Mutations in a minibinder against an IS200-like transposase domain

The binder in this review covered a patch where the target's β-sheet meets the helices near its C-terminus. The target was a bacterial transposase IS200-like domain-containing protein, and the binder was a 68-residue miniprotein. All structures and changes in binding came from computation, not from experiment.

Target sequence: MPQSLAKVYLHIVFSTKNRVPVIPEEFRPKAQAYFIQVGASLGSFTEVIFMMPDHINWLCALPRTITIADLVKNIKISSSIKYKELIHHNFEWQKGYGAFSVSQSKLEIVKKYIQNQPEHHRKIDFQTEYRRFLEEYQTEYDEKYVWD

Starting binder: DAESEAAMEDMVNLMLPLLRRMGLLAMGPVEFVVVSDDGDTITARAHEDERGRIQTRRRRRRNPNRRQ

Predicted structure:
Amino acid sequence: MPQSLAKVYLHIVFSTKNRVPVIPEEFRPKAQAYFIQVGASLGSFTEVIFMMPDHINWLCALPRTITIADLVKNIKISSSIKYKELIHHNFEWQKGYGAFSVSQSKLEIVKKYIQNQPEHHRKIDFQTEYRRFLEEYQTEYDEKYVWD
Amino acid sequence: DAESEAAMEDMVNLMLPLLRRMGLLAMGPVEFVVVSDDGDTITARAHEDERGRIQTRRRRRRNPNRRQ
Repeated sequence: MPQSLAKVYLHIVFSTKNRVPVIPEEFRPKAQAYFIQVGASLGSFTEVIFMMPDHINWLCALPRTITIADLVKNIKISSSIKYKELIHHNFEWQKGYGAFSVSQSKLEIVKKYIQNQPEHHRKIDFQTEYRRFLEEYQTEYDEKYVWD
Repeated sequence: DAESEAAMEDMVNLMLPLLRRMGLLAMGPVEFVVVSDDGDTITARAHEDERGRIQTRRRRRRNPNRRQ
């Protein structure tokens, strides 16, 4: 459908494996900056990104040079390698992804929602859920690494 | 297979509340796709009815180029 516009905006969503809330707030700025950089190297301009503890909301432009599948595959590979270094060596994304197109007329609404809501409401709740998850999965993960 | 299908259905269930929280369903129907690593898809069209409930239609397609 994106004809001569070459402006296909996508809202792409994928989660950590088993929706494990392992992305800590302290790493969010660096993790998001890395994600944006990898996206740009693939030709995908990021309109906005926000990383929840267990999934990502990524609003981006699909370049005409690669498929959605190739874009997502490559960004998952690169970010997984980086986040294993930054967060935990067992970090993994869920297989698959969800996507929907965003019309130009709705772009600002989606962008504003992503930029504003997570910052104001979920900061404390995510830290609490992250700690609870670590307590439940303690037997499966390296406890020394987790305490960092 | 059944495991991959379950994972795609789980992703659909993640997408629906996100679309509602963004207010997008109040603006009209939204179509989205969930894709497995093997290229199978579920295409969903969601809207909010008059009572505020999310209604969906789902269409599944197996990737014809699947190795398995």

The starting design, which served as the first parent, could not be placed reliably on the target. The first mutant carried Leu24→Gln in a binder loop and ranked worse. Neither version had a dependable pose, so no contact could explain the difference.

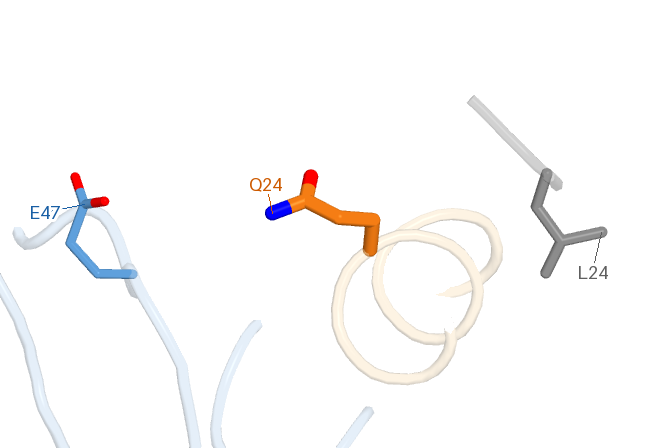
Leu24→Gln near target Glu47, with the old binder overlaid on the new pose; old side chains are gray, new ones orange and target residues blue. The close-ups each come from a single predicted structure, whose polar contacts are dashed; a bond that most other predictions lack is treated as absent in the text.

Leu18→Glu and Met22→Phe, made together in the binder's first helix, came out behind in the prediction. One added a charge and the other an aromatic ring, but the pose stayed uncertain and neither could be singled out.

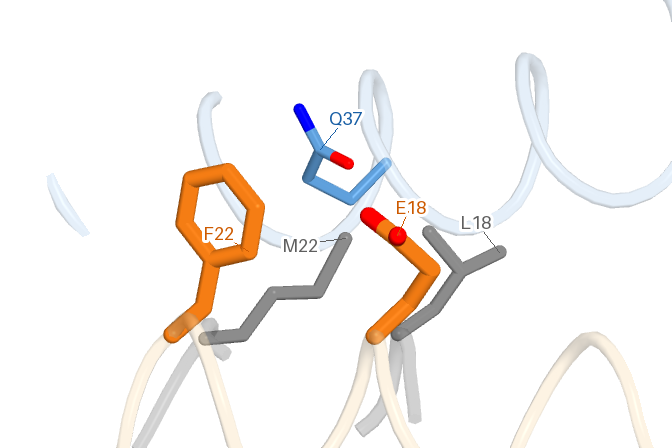
Leu18→Glu and Met22→Phe near target Gln37, with the old binder overlaid on the new pose.

Asp37→Asn was predicted to weaken binding. It removed a negative charge from a binder loop, again with no reliable interface to interpret.

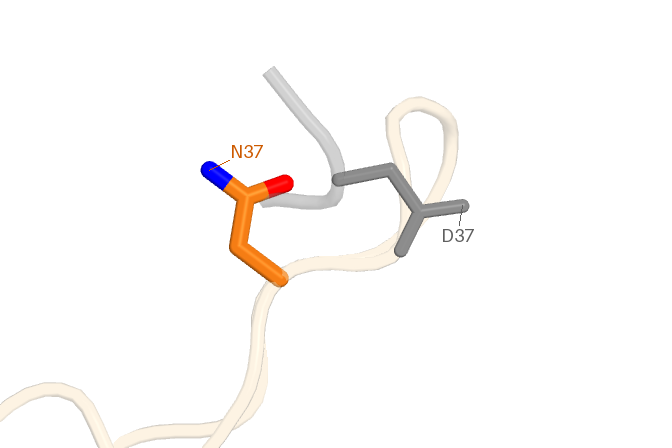
Asp37→Asn, with the old binder overlaid and no target residue close enough to draw.

With Arg21→Trp in the first helix, the design ranked worse. Exchanging a flexible cation for a large ring left the placement unresolved, and the starting design remained the parent.

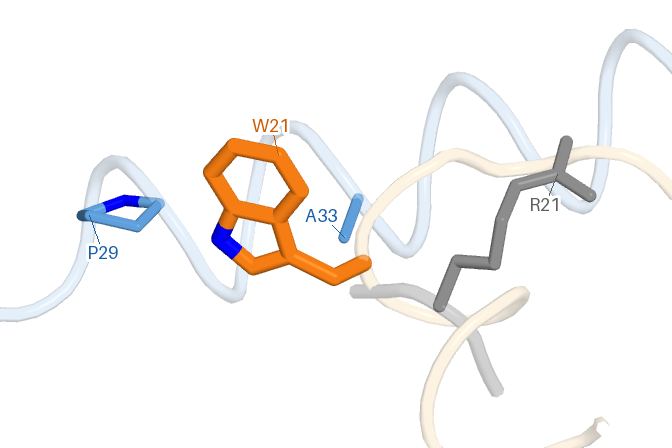
Arg21→Trp near target Pro29 and Ala33, with the old binder overlaid on the new pose.

Arg58→Gln, in the binder's third strand, came out far ahead in the prediction and became the parent. The complex now had a credible pose. The glutamine only grazed target Tyr141 and Glu143, however, so its own contacts did not explain so large a gain.

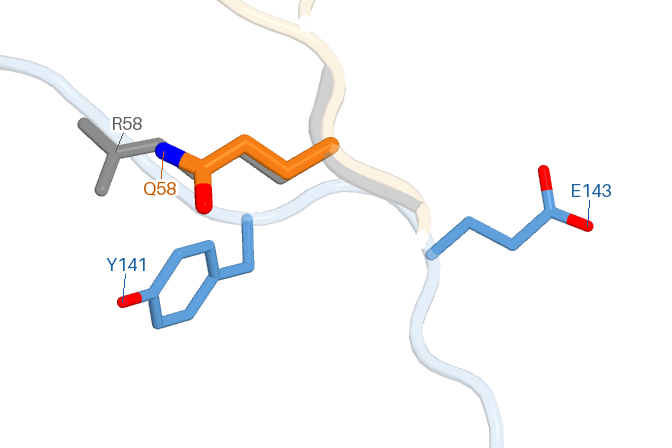
Arg58→Gln near target Tyr141 and Glu143, with the old binder overlaid on the new pose.

Gln55→Thr, on the same strand, improved predicted binding and was kept. Glutamine had brushed target Glu140, and threonine brushed both Gln138 and Glu140. Elsewhere, binder Glu5 and Met8 settled against target Trp147, with Glu5 also forming a hydrogen bond. Threonine's branched side chain favors β-strands, so it may have helped by steadying the binder's backbone.

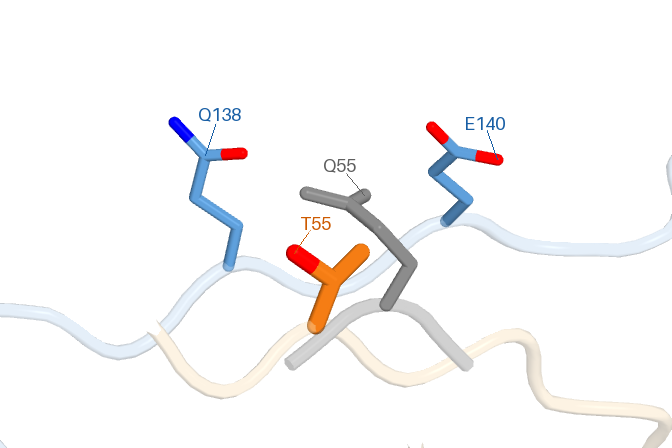
Gln55→Thr beside target Gln138 and Glu140.

The Asn13→Pro mutant was expected to be a weaker binder. Asparagine had rested on target Tyr130, and proline reached Leu134 as well. Binder Glu3 gained a salt bridge to target Lys95, but Glu5 and Met8 lost Trp147. Proline cannot donate a helical backbone hydrogen bond, so it plausibly disturbed the first helix and shifted its N-terminal end.

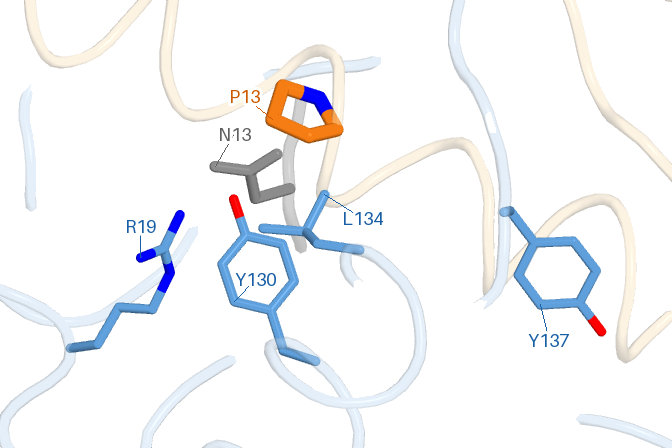
Asn13→Pro among target Arg19, Tyr130, Leu134 and Tyr137.

Pairing Arg20→Phe with Met27→Asn greatly reduced predicted binding. In the helix, position 20 traded a salt bridge with target Glu136 for packing on Phe133 and Tyr137, while binder Leu16 lost its contact with Tyr137. In the following loop, Met27 had lain against target Lys106 and Ile109, whereas the shorter, polar asparagine only skimmed Lys106. The hold on Trp147 also loosened. Either the lost charge pair or the lost nonpolar cover could have been costly.

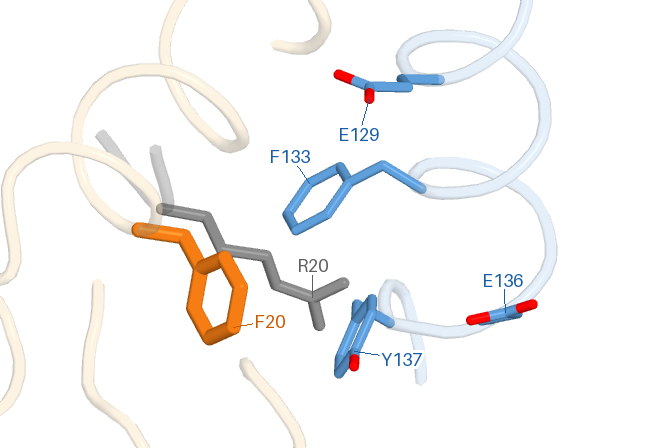
Arg20→Phe with target Glu129, Phe133, Glu136 and Tyr137.

A mutant with Leu14→Phe and Met22→Ser ranked worse. Phenylalanine met the same target residues as leucine: Val13, Arg19, His55 and Phe126. Methionine had filled the space among target His11, Phe100, Val110 and Tyr113, but serine reached only Tyr113, probably leaving a largely hydrophobic pocket underfilled.

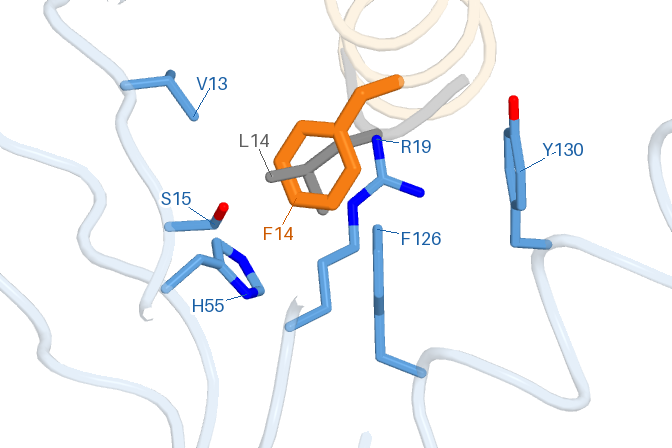
Leu14→Phe from the double mutant, among target Val13, Arg19, His55 and Phe126.

Leu14→Phe alone left predicted binding essentially unchanged and was not retained. The ring again kept leucine's neighbors, although binder Leu18 lost contact with target Val13. The site appeared to accept either hydrophobic residue, which pointed to Met22→Ser as the likely liability in the previous pair.

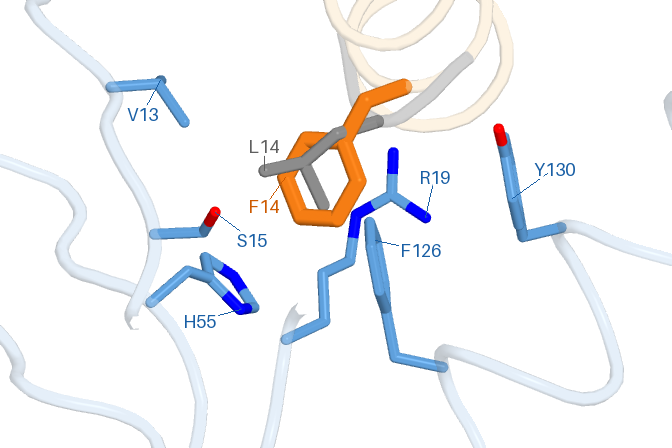
Leu14→Phe alone, among target Val13, Arg19, His55 and Phe126.

Asp40→Trp with Gln58→Leu fell behind in the prediction. In the parent, Asp40 of the second strand lay against target Trp147, but its bulky replacement found no lasting partner. Gln58 had by now hydrogen-bonded to target Tyr137, packed against Thr139 and Tyr141, and paired its backbone with Glu140 and Asp142. Leucine gave these up and touched Trp147, which Glu5 and Met8 lost. This rearrangement at the target's tail may have caused the decline, though it could not be assigned to either mutation.

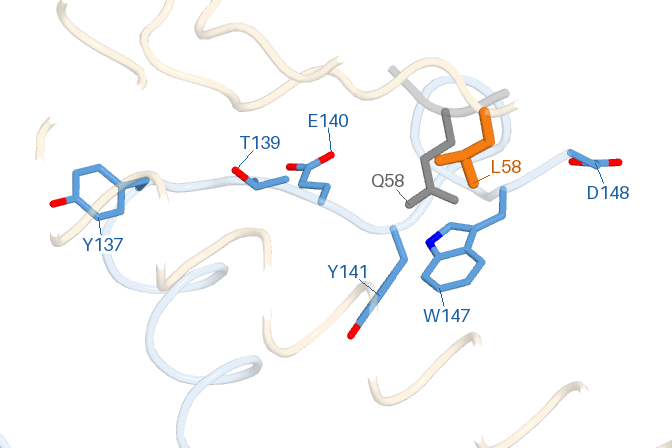
Gln58→Leu with target Tyr137, Thr139, Glu140, Tyr141, Trp147 and Asp148.

Pro17→Phe and Thr56→Leu together were predicted to strengthen binding, and both passed into the parent. Proline in the first helix had contacted target Tyr130 and Phe133, and phenylalanine extended this to Phe126 and Glu129. Binder Leu14 gained a backbone hydrogen bond to target Tyr130, and Arg21 a hydrogen bond to Gln117, while binder Asp10 lost its salt bridge to target Arg19. Leu56 made no persistent contact, giving up threonine's packing on target Tyr137 and backbone pairing with Gln138 and Glu140. A more regular helix and fuller aromatic packing seemed the likelier source of the gain, but neither mutation was tested alone.

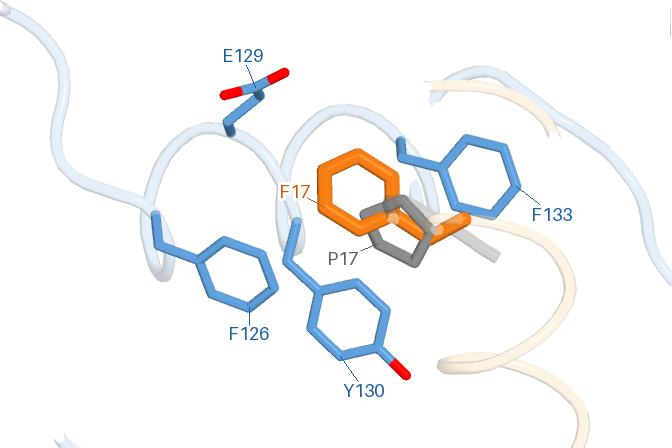
Pro17→Phe against target Phe126, Glu129, Tyr130 and Phe133.

Asp37→Asn, repeated on this parent, ranked worse. Both residues leaned on target Lys95 and hydrogen-bonded to the backbone of Gly96, and the mutant even added packing elsewhere. The contacts therefore did not explain the loss, although aspartate's charge may have been useful so near a lysine.

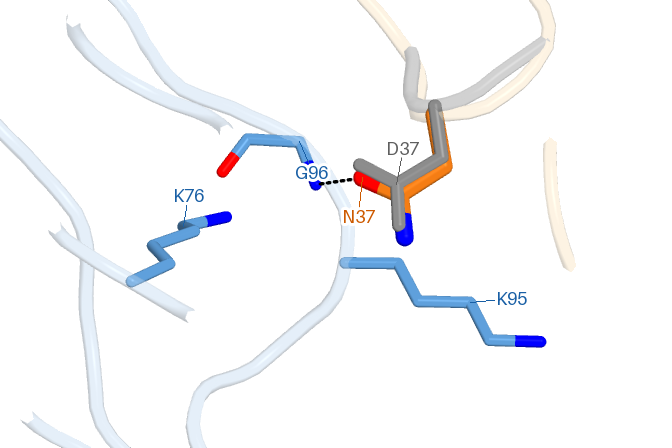
Asp37→Asn near target Lys76, Lys95 and Gly96.

Gln58→Glu made no clear difference to predicted binding, so glutamine stayed. In this parent it only brushed target Tyr145, and glutamate brushed Tyr141 as well. A position so loosely engaged apparently tolerated a negative charge.

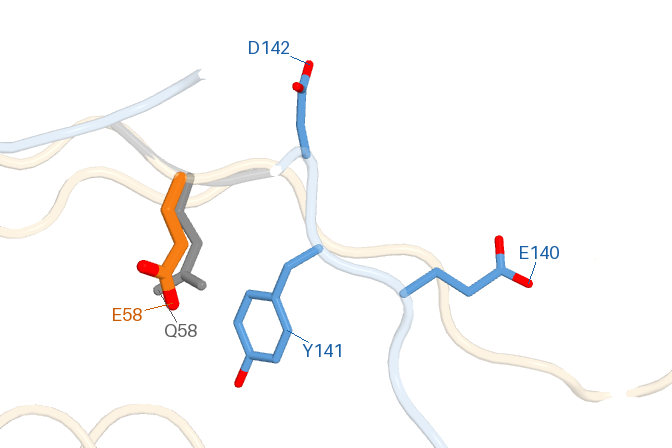
Gln58→Glu near target Glu140, Tyr141 and Asp142.

Arg21→Gln with Gln58→Arg ranked about level with the parent and was not adopted. Arg21 had hydrogen-bonded to target Tyr113 and Gln117, packed against Tyr113, Phe126 and Glu129, and formed a salt bridge with Glu129. Glutamine kept only the Tyr113 packing and a hydrogen bond to Glu129, while Arg58 had no stable partner. The return of the salt bridge between binder Asp10 and target Arg19 may have offset the losses.

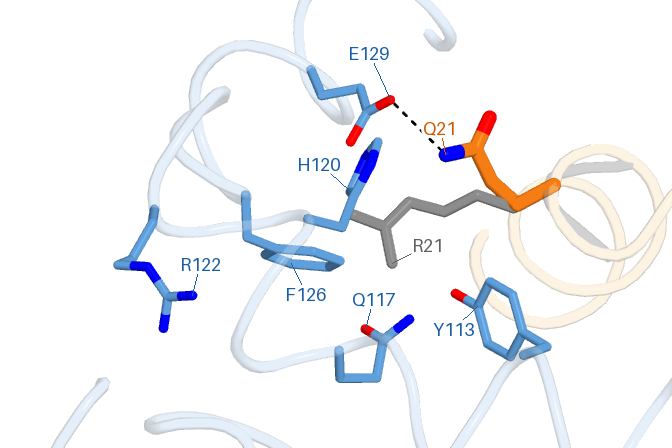
Arg21→Gln among target Tyr113, Gln117, Phe126 and Glu129.

After Met27→Leu, predicted binding was much the same, and the parent stood. The loop side chain moved from target Ile109 to Lys106. Leucine preserved the nonpolar character that asparagine had removed, which may explain why it was tolerated.

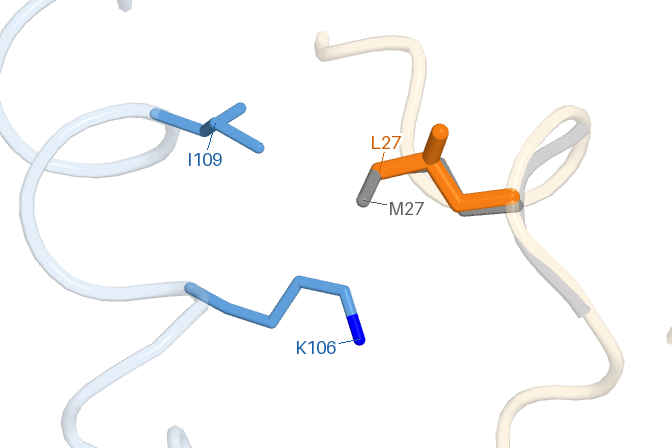
Met27→Leu beside target Lys106 and Ile109.

Arg21→Glu combined with Gln58→Arg produced no appreciable change in the prediction. Glu21 kept the packing on target Tyr113 but put a negative charge close to Glu129. Meanwhile Arg58 formed a salt bridge with target Glu143, and binder Asp10 again paired with target Arg19. Compensation was possible, but both results at position 21 suggested that arginine mattered less than its contacts implied.

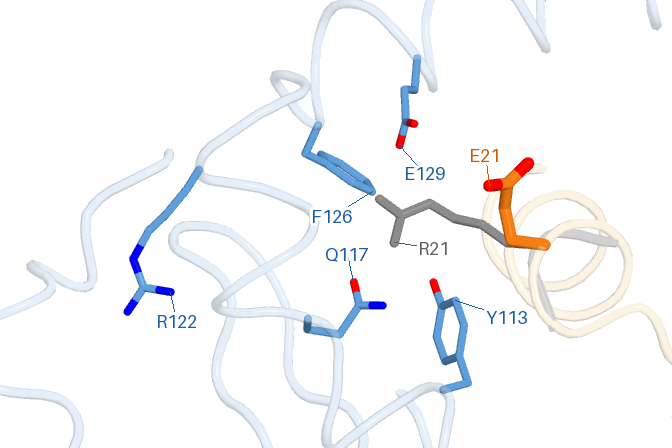
Arg21→Glu among target Tyr113, Gln117, Phe126 and Glu129.

The best design was thus the parent carrying Pro17→Phe, Gln55→Thr, Thr56→Leu and Arg58→Gln. It ranked far better than the start and had a confidently predicted interface.

Final binder: DAESEAAMEDMVNLMLFLLRRMGLLAMGPVEFVVVSDDGDTITARAHEDERGRITLRQRRRRNPNRRQ

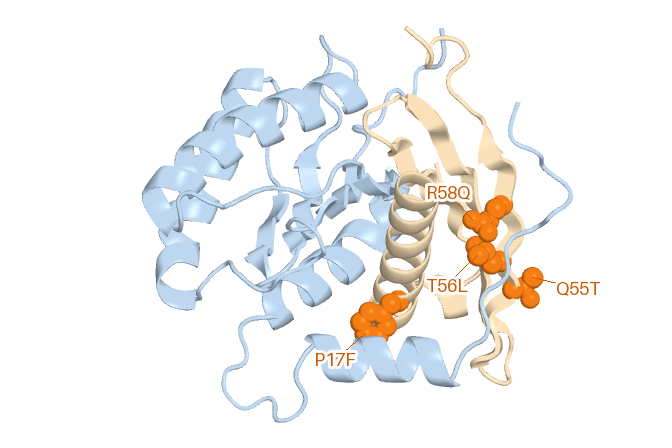
The final complex, with the target pale blue, the binder pale orange and the side chains that differ from the start as orange spheres.

For this target, the predictions favored a hydrophobic helix laid across the sheet and the neighboring helices. Binder Met11, Met15, Leu18 and Leu19 covered the sheet around target Val13 and Phe100. Phe17 lay against target Phe126, Tyr130 and Phe133, with binder Leu16, Arg20 and Ile54 also meeting Phe133. Position 22 appeared to need a long nonpolar side chain, position 14 accepted leucine or phenylalanine, and position 27 accepted methionine or leucine. Binder Val33 and Val35 paired their backbones with target Ala99 and Tyr97, a feature present in the model but never varied, and acidic Asp37 was preferred beside target Lys95.

The predictions argued against proline at position 13, a small polar residue at 22, neutralizing Asp37, and replacing Arg20 and Met27 together with phenylalanine and asparagine. Positions 21 and 58 tolerated several polar or charged residues in the final background, even though removing Arg58 had first brought a credible pose. Contacts with the target's tail came and went, making the helix-covered hydrophobic patch the more dependable foundation in these models.